Engineer: The surface our binder covers is a patch of loops and strand edges on a lipocalin-like domain-containing protein from Bacteroidota. The target sequence is: MRKSTIKYLLLAILALPILSCQKEDDPAKTRTELLASGAWKLQSATANGSDVTSQVPTCNKDNETTFQSNGTGSLLEKANVCSPSNETNFTWSFQNNETELALSAQLIPSGSGNFTIVTLTETTLVLSQASTLIPGPAITIVGTFVHP

The starting design, a 94-residue helical minibinder, is: NKGLSEDEQIELAMKKLKEIFKLLLKKKYSKEIQKKIVKVFKEVFDNKNISKKTLKKKLKKVIKFIKENKEIEEDREYVLLIKVQIKELIKELN

This is the structural model for those sequences.
């Protein structure tokens, strides 16, 4: 009697892990899916850690950027249009194991080269770029983008 | 700027400001705006014995000039970086 009770207890213990495995959620989104998840609007900008959001032109603050999974994208000016218009289509690609973003357009007016992707989630995109355009110590510009 | 005399600090700021001037002149602005850029920057460069205090005032005027001229202010290339650089020059002169 006691040996039979122990056998059924061991079978019950083994069944519990199997049930847990049957309820796996969907796979996490790829970085392409996150980047293409919707429009991105500038929330804030820093330069060497200091807030410079007020220095971004008003006509650029309501711009919305979209990325397509095919490596294209669009910058739309929305209600506050620059003169001349900044509205454009661009190309993009991930670089360096998806840690960098190469663009044919400038989302942050900070110079040339790839952006470092500091954060990419369903809700938040943080891009960083160090500028060497002017001789001397580099200036690091960080842009934080959210969905409108 | 650690270890630099006041005159050396002024000369370094002037050198960096000249690079900013060159960058702005490479832009394809209207002839009217190009003339205004030259006028504003020459007022700084043509002051051979400028004090740190006077240089800071003139650098603030350059920032105001940029903000008041939409053709420059709304230029997405480099202009945020240029404004940030001029503000850093002002801080370095304190």
């Amino acid at each position: 009697m006691r040996k039979s009770t122990i056998k059924y207890l061991l079978l019950a213990i083994l069944a519990l892990p199997i049930l847990s495995c049957q309820k796996e959620d969907d796979p996490a989104k790829t970085r392409t899916e996150l980047l293409a998840s919707g429009a991105w609007k500038l929330q804030s900008a820093t330069a060497n850690g200091s807030d410079v959001t007020s220095q971004v032109p008003t006509c650029n603050k309501d711009n919305e950027t979209t990325f397509q999974s095919n490596g294209t994208g669009s910058l739309l000016e929305k209600a506050n249009v620059c003169s001349p218009s900044n509205e454009t289509n661009f190309t993009w690609s991930f670089q360096n194991n998806e840690t960098e973003l190469a663009l044919s357009a400038q989302l942050i007016p900070s110079g040339s080269g790839n952006f470092t992707i500091v954060t990419l989630t369903e809700t938040t995109l943080v891009l960083s770029q160090a500028s060497t355009l002017i001789p001397g110590p580099a200036i690091t510009i960080v842009g934080t983008f959210v969905h409108p | 700027n650690k270890g630099l005399s006041e005159d050396e600090q002024i000369e370094l700021a002037m050198k960096k400001l000249k690079e900013i001037f060159k960058l702005l002149l490479k832009k394809k602005y209207s002839k009217e705006i190009q003339k205004k850029i030259v006028k504003v920057f020459k007022e700084v460069f043509d002051n051979k014995n400028i004090s740190k205090k006077t240089l800071k005032k003139k650098l603030k005027k350059v920032i105001k000039f940029i903000k008041e001229n939409k053709e420059i202010e709304e230029d997405r290339e480099y202009v945020l970086l240029i404004k940030v650089q001029i503000k850093e020059l002002i801080k370095e002169l304190n």

How do they meet?

Analyst: Structures and outcomes alike are computed here, so a prediction, not an assay, decides each verdict. The binder's fifth helix lies across the patch, with Leu81 and Val84 against a largely nonpolar surface that includes the target's Ala47, Leu133 and Ile139. Its first helix meets the target loop from Leu133 to Pro135, and its fourth reaches the target's Pro57.

Engineer: Should p.Glu77Gln, in the fifth helix, go into affinity maturation?

Analyst: Yes, it is predicted to boost binding, so this mutant becomes the current lead. Glutamate and glutamine both only graze the target's Pro109. The binder's Leu81 gains the target's Ile141 but loses Leu133, Leu80 leaves Pro109, and Arg76 drops its hydrogen bond to the Gln106 backbone. Those contacts don't explain the gain, though a neutral amide may sit more easily than a charge beside a nonpolar patch.

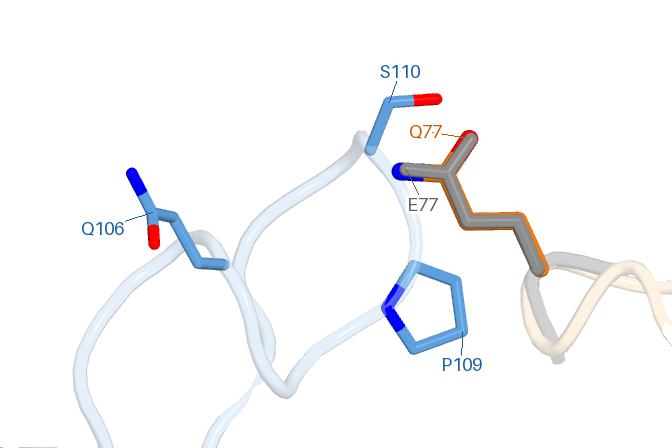
The p.Glu77Gln swap near the target's Gln106, Pro109 and Ser110, with the old side chain gray, the new one orange and target residues blue. These views use one predicted model apiece and draw its polar contacts as dashes; the text goes by what most predictions agree on, which may be fewer bonds.

Engineer: Any binding penalty from p.Glu73Asp, in the fourth helix?

Analyst: Yes, a predicted penalty. Glutamate rests against the target's Pro57, and aspartate, a carbon shorter, hardly reaches it. The binder's Lys87 gains a hydrogen bond to the target's Gln55, but Glu19 loses Pro135 and Val84 loses Val52. Reduced packing may be the cost.

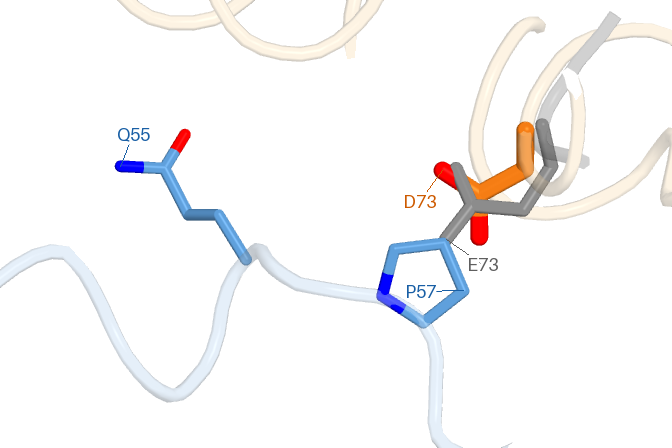
The p.Glu73Asp swap beside the target's Gln55 and Pro57.

Engineer: What happens to binding with p.Tyr78Ala, in the fifth helix?

Analyst: It is predicted to fall sharply. Tyrosine lies against the target's Pro109 and Leu133, while the alanine mutant has no reliable docked arrangement, so I can't describe its contacts. A methyl group presumably leaves too much of that nonpolar surface uncovered.

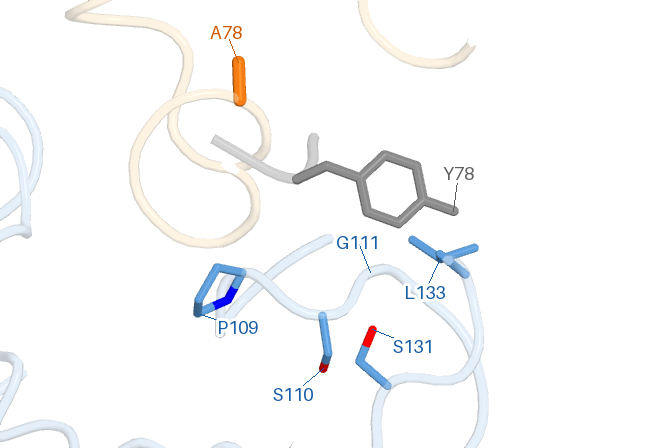
The p.Tyr78Ala swap with the target's Pro109, Ser110, Gly111, Ser131 and Leu133.

Engineer: Is the p.Glu73Leu mutant a stronger binder than the current lead?

Analyst: No, it is modelled as far weaker. Glutamate's contact with the target's Pro57 gives way to a complex that can't be placed with confidence. Leucine might seem a natural partner for proline, but since aspartate also falls short, this position may need length and a polar tip together.

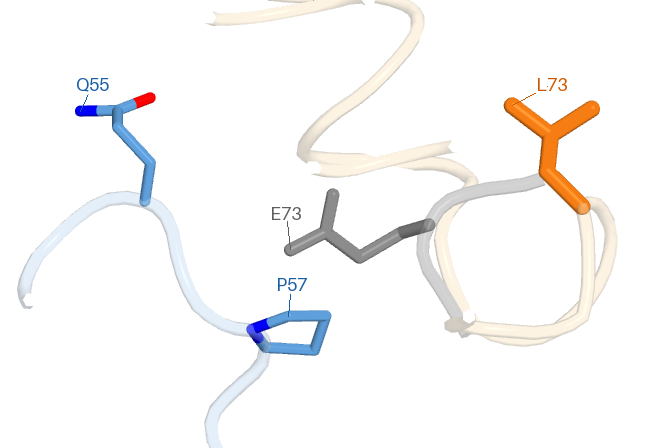
The p.Glu73Leu mutant laid onto the earlier design's pose, near the target's Gln55 and Pro57.

Engineer: Is p.Glu19Lys, in the first helix, a neutral change?

Analyst: No, it is predicted to be highly detrimental. Glutamate touches the target's Ile134 and Pro135, and lysine keeps only Pro135. Meanwhile the binder's Leu80 gains Pro109, and Leu81 gains Ser110 and Leu133, so the contacts hardly account for so large a drop. Reversing the charge on an already lysine-rich binder may contribute.

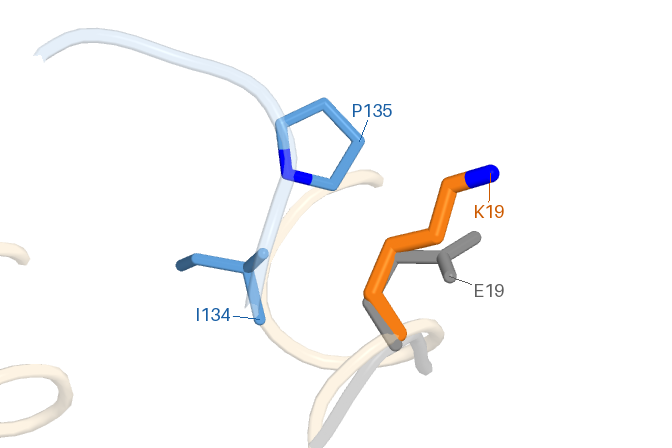
The p.Glu19Lys swap beside the target's Ile134 and Pro135.

Engineer: Which direction does binding move with p.Gln85Arg, in the fifth helix?

Analyst: Upward, by prediction, making this the current lead. Arginine keeps glutamine's packing against the target's Ile134 and Ile139, adds Gly136, and hydrogen-bonds to the backbone of Pro135 and Pro137. A long side chain tipped with hydrogen-bond donors plausibly suits that loop's exposed carbonyls. The pose also shifts: the binder's Arg76 bonds to Gln106 again, Leu23 trades Leu133 for Ile134, and Lys16 and Glu19 leave Ile134.

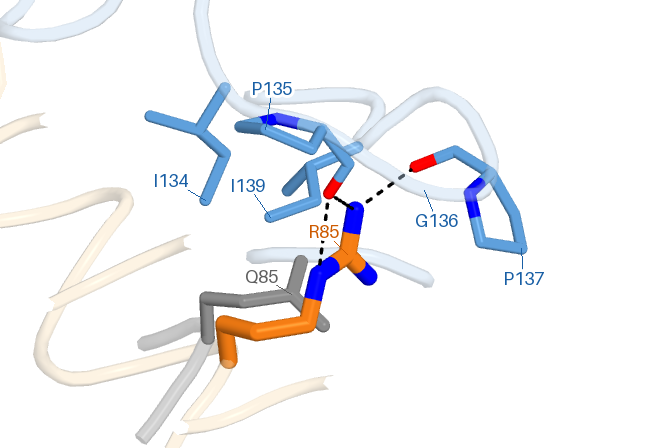
The p.Gln85Arg swap with the target's Ile134, Pro135, Gly136, Pro137 and Ile139.

Engineer: Is p.Tyr78Met worth including in affinity maturation?

Analyst: It's optional, as predicted binding is about the same, and the current lead keeps tyrosine. The ring presses on the target's Leu133 and Ile134, which methionine only brushes. The binder's Leu23, Glu73 and Glu74 lose some packing, but Arg76 picks up the target's Pro57 and Cys59, and Gln77 bonds to the Pro109 backbone. Methionine may retain enough bulk where alanine does not.

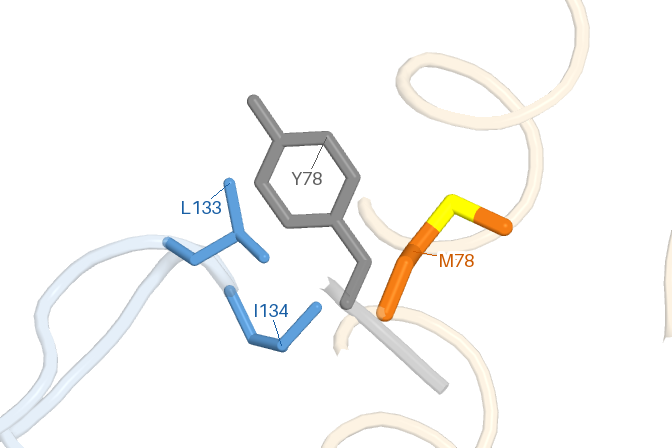
The p.Tyr78Met swap beside the target's Leu133 and Ile134.

Engineer: Does p.Glu88Tyr, further along that helix, carry a penalty?

Analyst: Yes, computed binding weakens. Glutamate hydrogen-bonds to the target's Asn48, whereas tyrosine bonds to the Ala47 backbone instead. The exchange looks even, but a carboxylate paired with asparagine's amide may fit this edge better than a bulky ring.

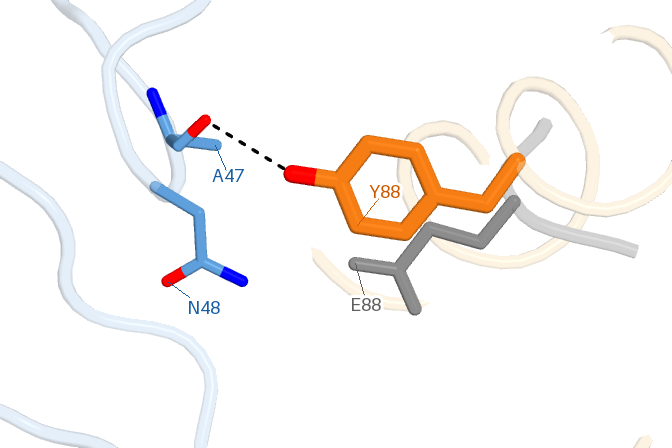
The p.Glu88Tyr swap near the target's Ala47 and Asn48.

Engineer: What becomes of binding with p.Leu81Ile?

Analyst: It is expected to drop steeply. Leucine sits at the center of the interface, against the target's Ser110, Ser131, Leu133, Ile134, Ile139 and Ile141. Isoleucine loses Ser110 and Leu133. The two are isomers, but isoleucine branches next to the backbone, which probably fills this hollow less well and suits a helix less.

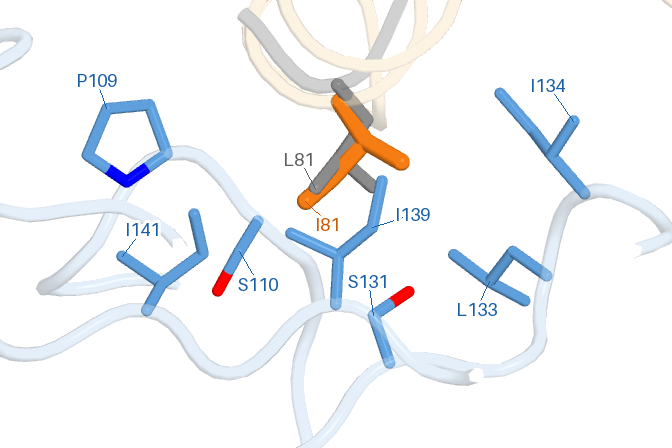
The p.Leu81Ile swap among the target's Pro109, Ser110, Ser131, Leu133, Ile134, Ile139 and Ile141.

Engineer: Does p.Leu81Phe give a stronger binder than the current lead?

Analyst: No, a weaker one in the prediction, though less so than isoleucine. Phenylalanine keeps leucine's partners except the target's Leu133, and the binder's Leu23 gains Pro135. Both replacements lose Leu133, which suggests that shape matters here beyond being hydrophobic.

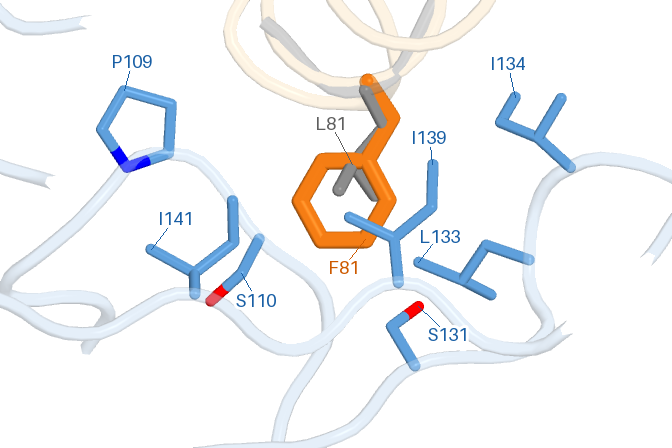
The p.Leu81Phe swap among the target's Pro109, Ser110, Ser131, Leu133, Ile134, Ile139 and Ile141.

Engineer: Is p.Lys67Arg, in the third helix, neutral for binding?

Analyst: Yes, it is predicted to be neutral, and lysine stays. Lysine hydrogen-bonds to the target's Gln55, while arginine makes only glancing contact. That bond seems to be worth little, perhaps because water can serve both partners about as well.

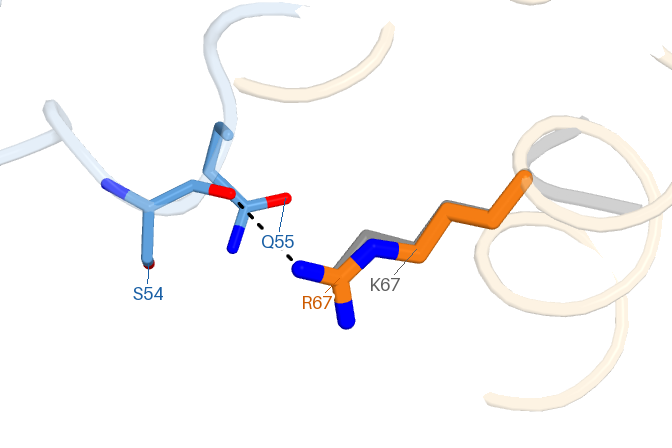
The p.Lys67Arg swap near the target's Ser54 and Gln55.

Engineer: Which way does binding go with p.Lys87Glu, in the fifth helix?

Analyst: Nowhere; modelled binding stays flat, and the current lead is unchanged. Lysine leans on the target's Gln55, and glutamate scarcely meets it. Tolerating even a charge reversal suggests that this position contributes little.

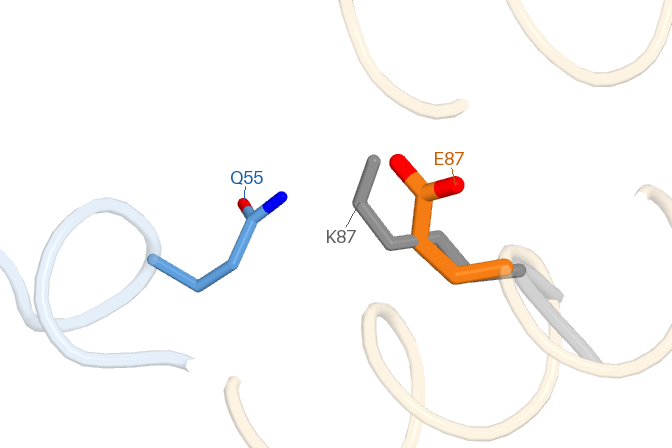
The p.Lys87Glu swap beside the target's Gln55.

Engineer: Should p.Lys16Tyr and p.Leu23Gln, made together in the first helix, go into affinity maturation?

Analyst: Yes, the pair is predicted to improve binding and becomes the current lead. Lys16 has no lasting target contact, whereas tyrosine lies along the target's Pro135, Gly136 and Pro137, and aromatic rings generally stack well on proline. Leu23 touches Ile134, whereas glutamine hydrogen-bonds to the Leu133 backbone and rests on Pro135. The binder's Ile20, Arg76 and Gln77 gain packing, while Glu73 and Glu74 lose theirs. Neither swap can take the credit alone.

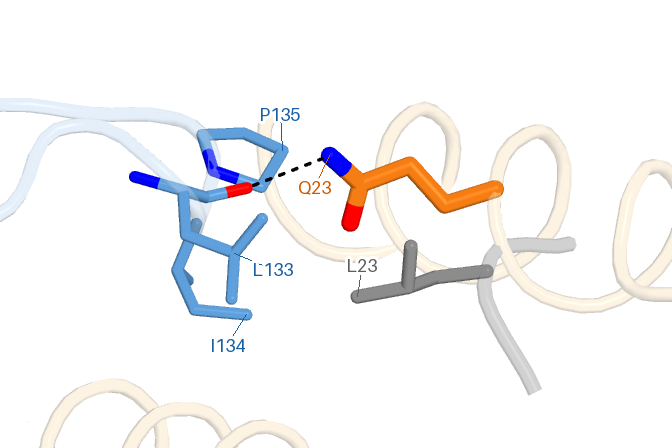
The p.Leu23Gln swap with the target's Leu133, Ile134 and Pro135.

Engineer: Is there a penalty for p.Tyr16His?

Analyst: Yes, predicted binding declines. Histidine only skims the target's Pro135 to Pro137 stretch that tyrosine covers. The binder's Leu80 gains Val52, but Gln77 loses a hydrogen bond to the Ser110 backbone. The smaller, more polar ring probably covers the prolines less well. That supports a role for Tyr16 without telling us what Gln23 adds.

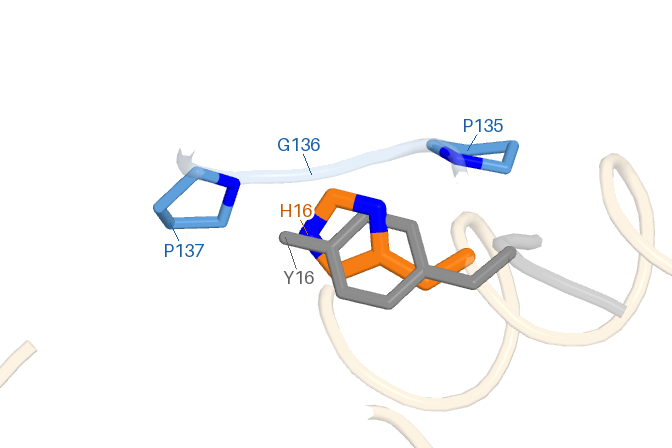
The p.Tyr16His swap beside the target's Pro135, Gly136 and Pro137.

Engineer: What happens when p.Lys42Ser, in the second helix, is combined with p.Tyr78Met?

Analyst: Binding is predicted to go down. Neither lysine nor serine at 42 makes steady contact with the target. Methionine keeps tyrosine's contact with the target's Ile134 but loses Leu133, and the binder's Gln23 comes off Pro135. Methionine alone is neutral in the earlier design, so the cause could be serine, the altered first helix around methionine, or both.

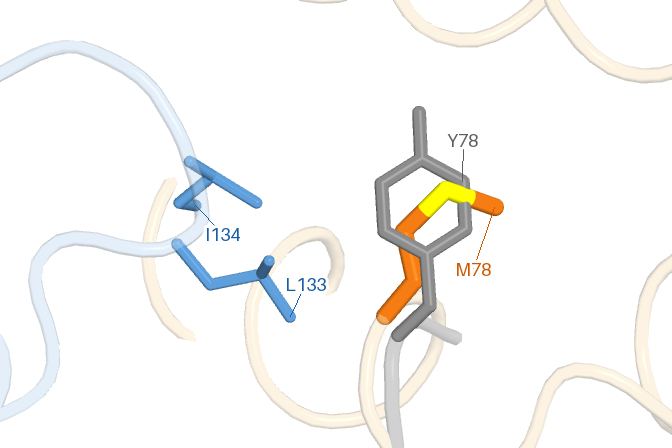
The p.Tyr78Met swap next to the target's Leu133 and Ile134.

Engineer: Which design comes out best overall?

Analyst: The one carrying p.Lys16Tyr, p.Leu23Gln, p.Glu77Gln and p.Gln85Arg. It is predicted to bind far better than the start, with a confidently modelled interface. Its sequence is: NKGLSEDEQIELAMKYLKEIFKQLLKKKYSKEIQKKIVKVFKEVFDNKNISKKTLKKKLKKVIKFIKENKEIEEDRQYVLLIKVRIKELIKELN

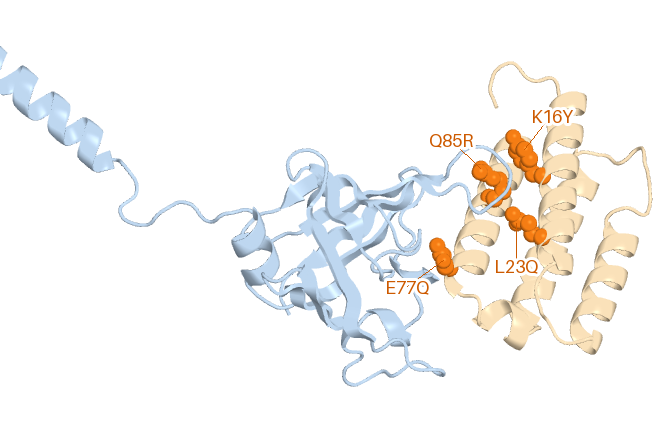
The whole final complex, with the target pale blue, the binder pale orange and side chains that differ from the start as orange spheres.

Engineer: So what does this target want from a binder?

Analyst: The predictions favor close nonpolar packing, bordered by hydrogen bonds to loop backbone. On the binder, that means leucine at 81 against the target's Leu133, Ile134, Ile139 and Ile141, with a bulky side chain at 78, preferably tyrosine. Leu80 and Val84 extend that surface, though neither is varied here. For the target's Pro135 to Pro137 loop, they favor arginine at 85 and tyrosine at 16, the latter introduced alongside glutamine at 23. Glutamine is preferred at 77, where it ends up bonding to the target's Pro109 and Ser110 backbone, and glutamate at 19, 73 and 88.

Binder positions 67 and 87, beside the target's Gln55, look tolerant. The predictions argue most strongly against alanine at 78, isoleucine at 81, leucine at 73 and lysine at 19, and also against phenylalanine at 81, aspartate at 73, tyrosine at 88 and histidine at 16.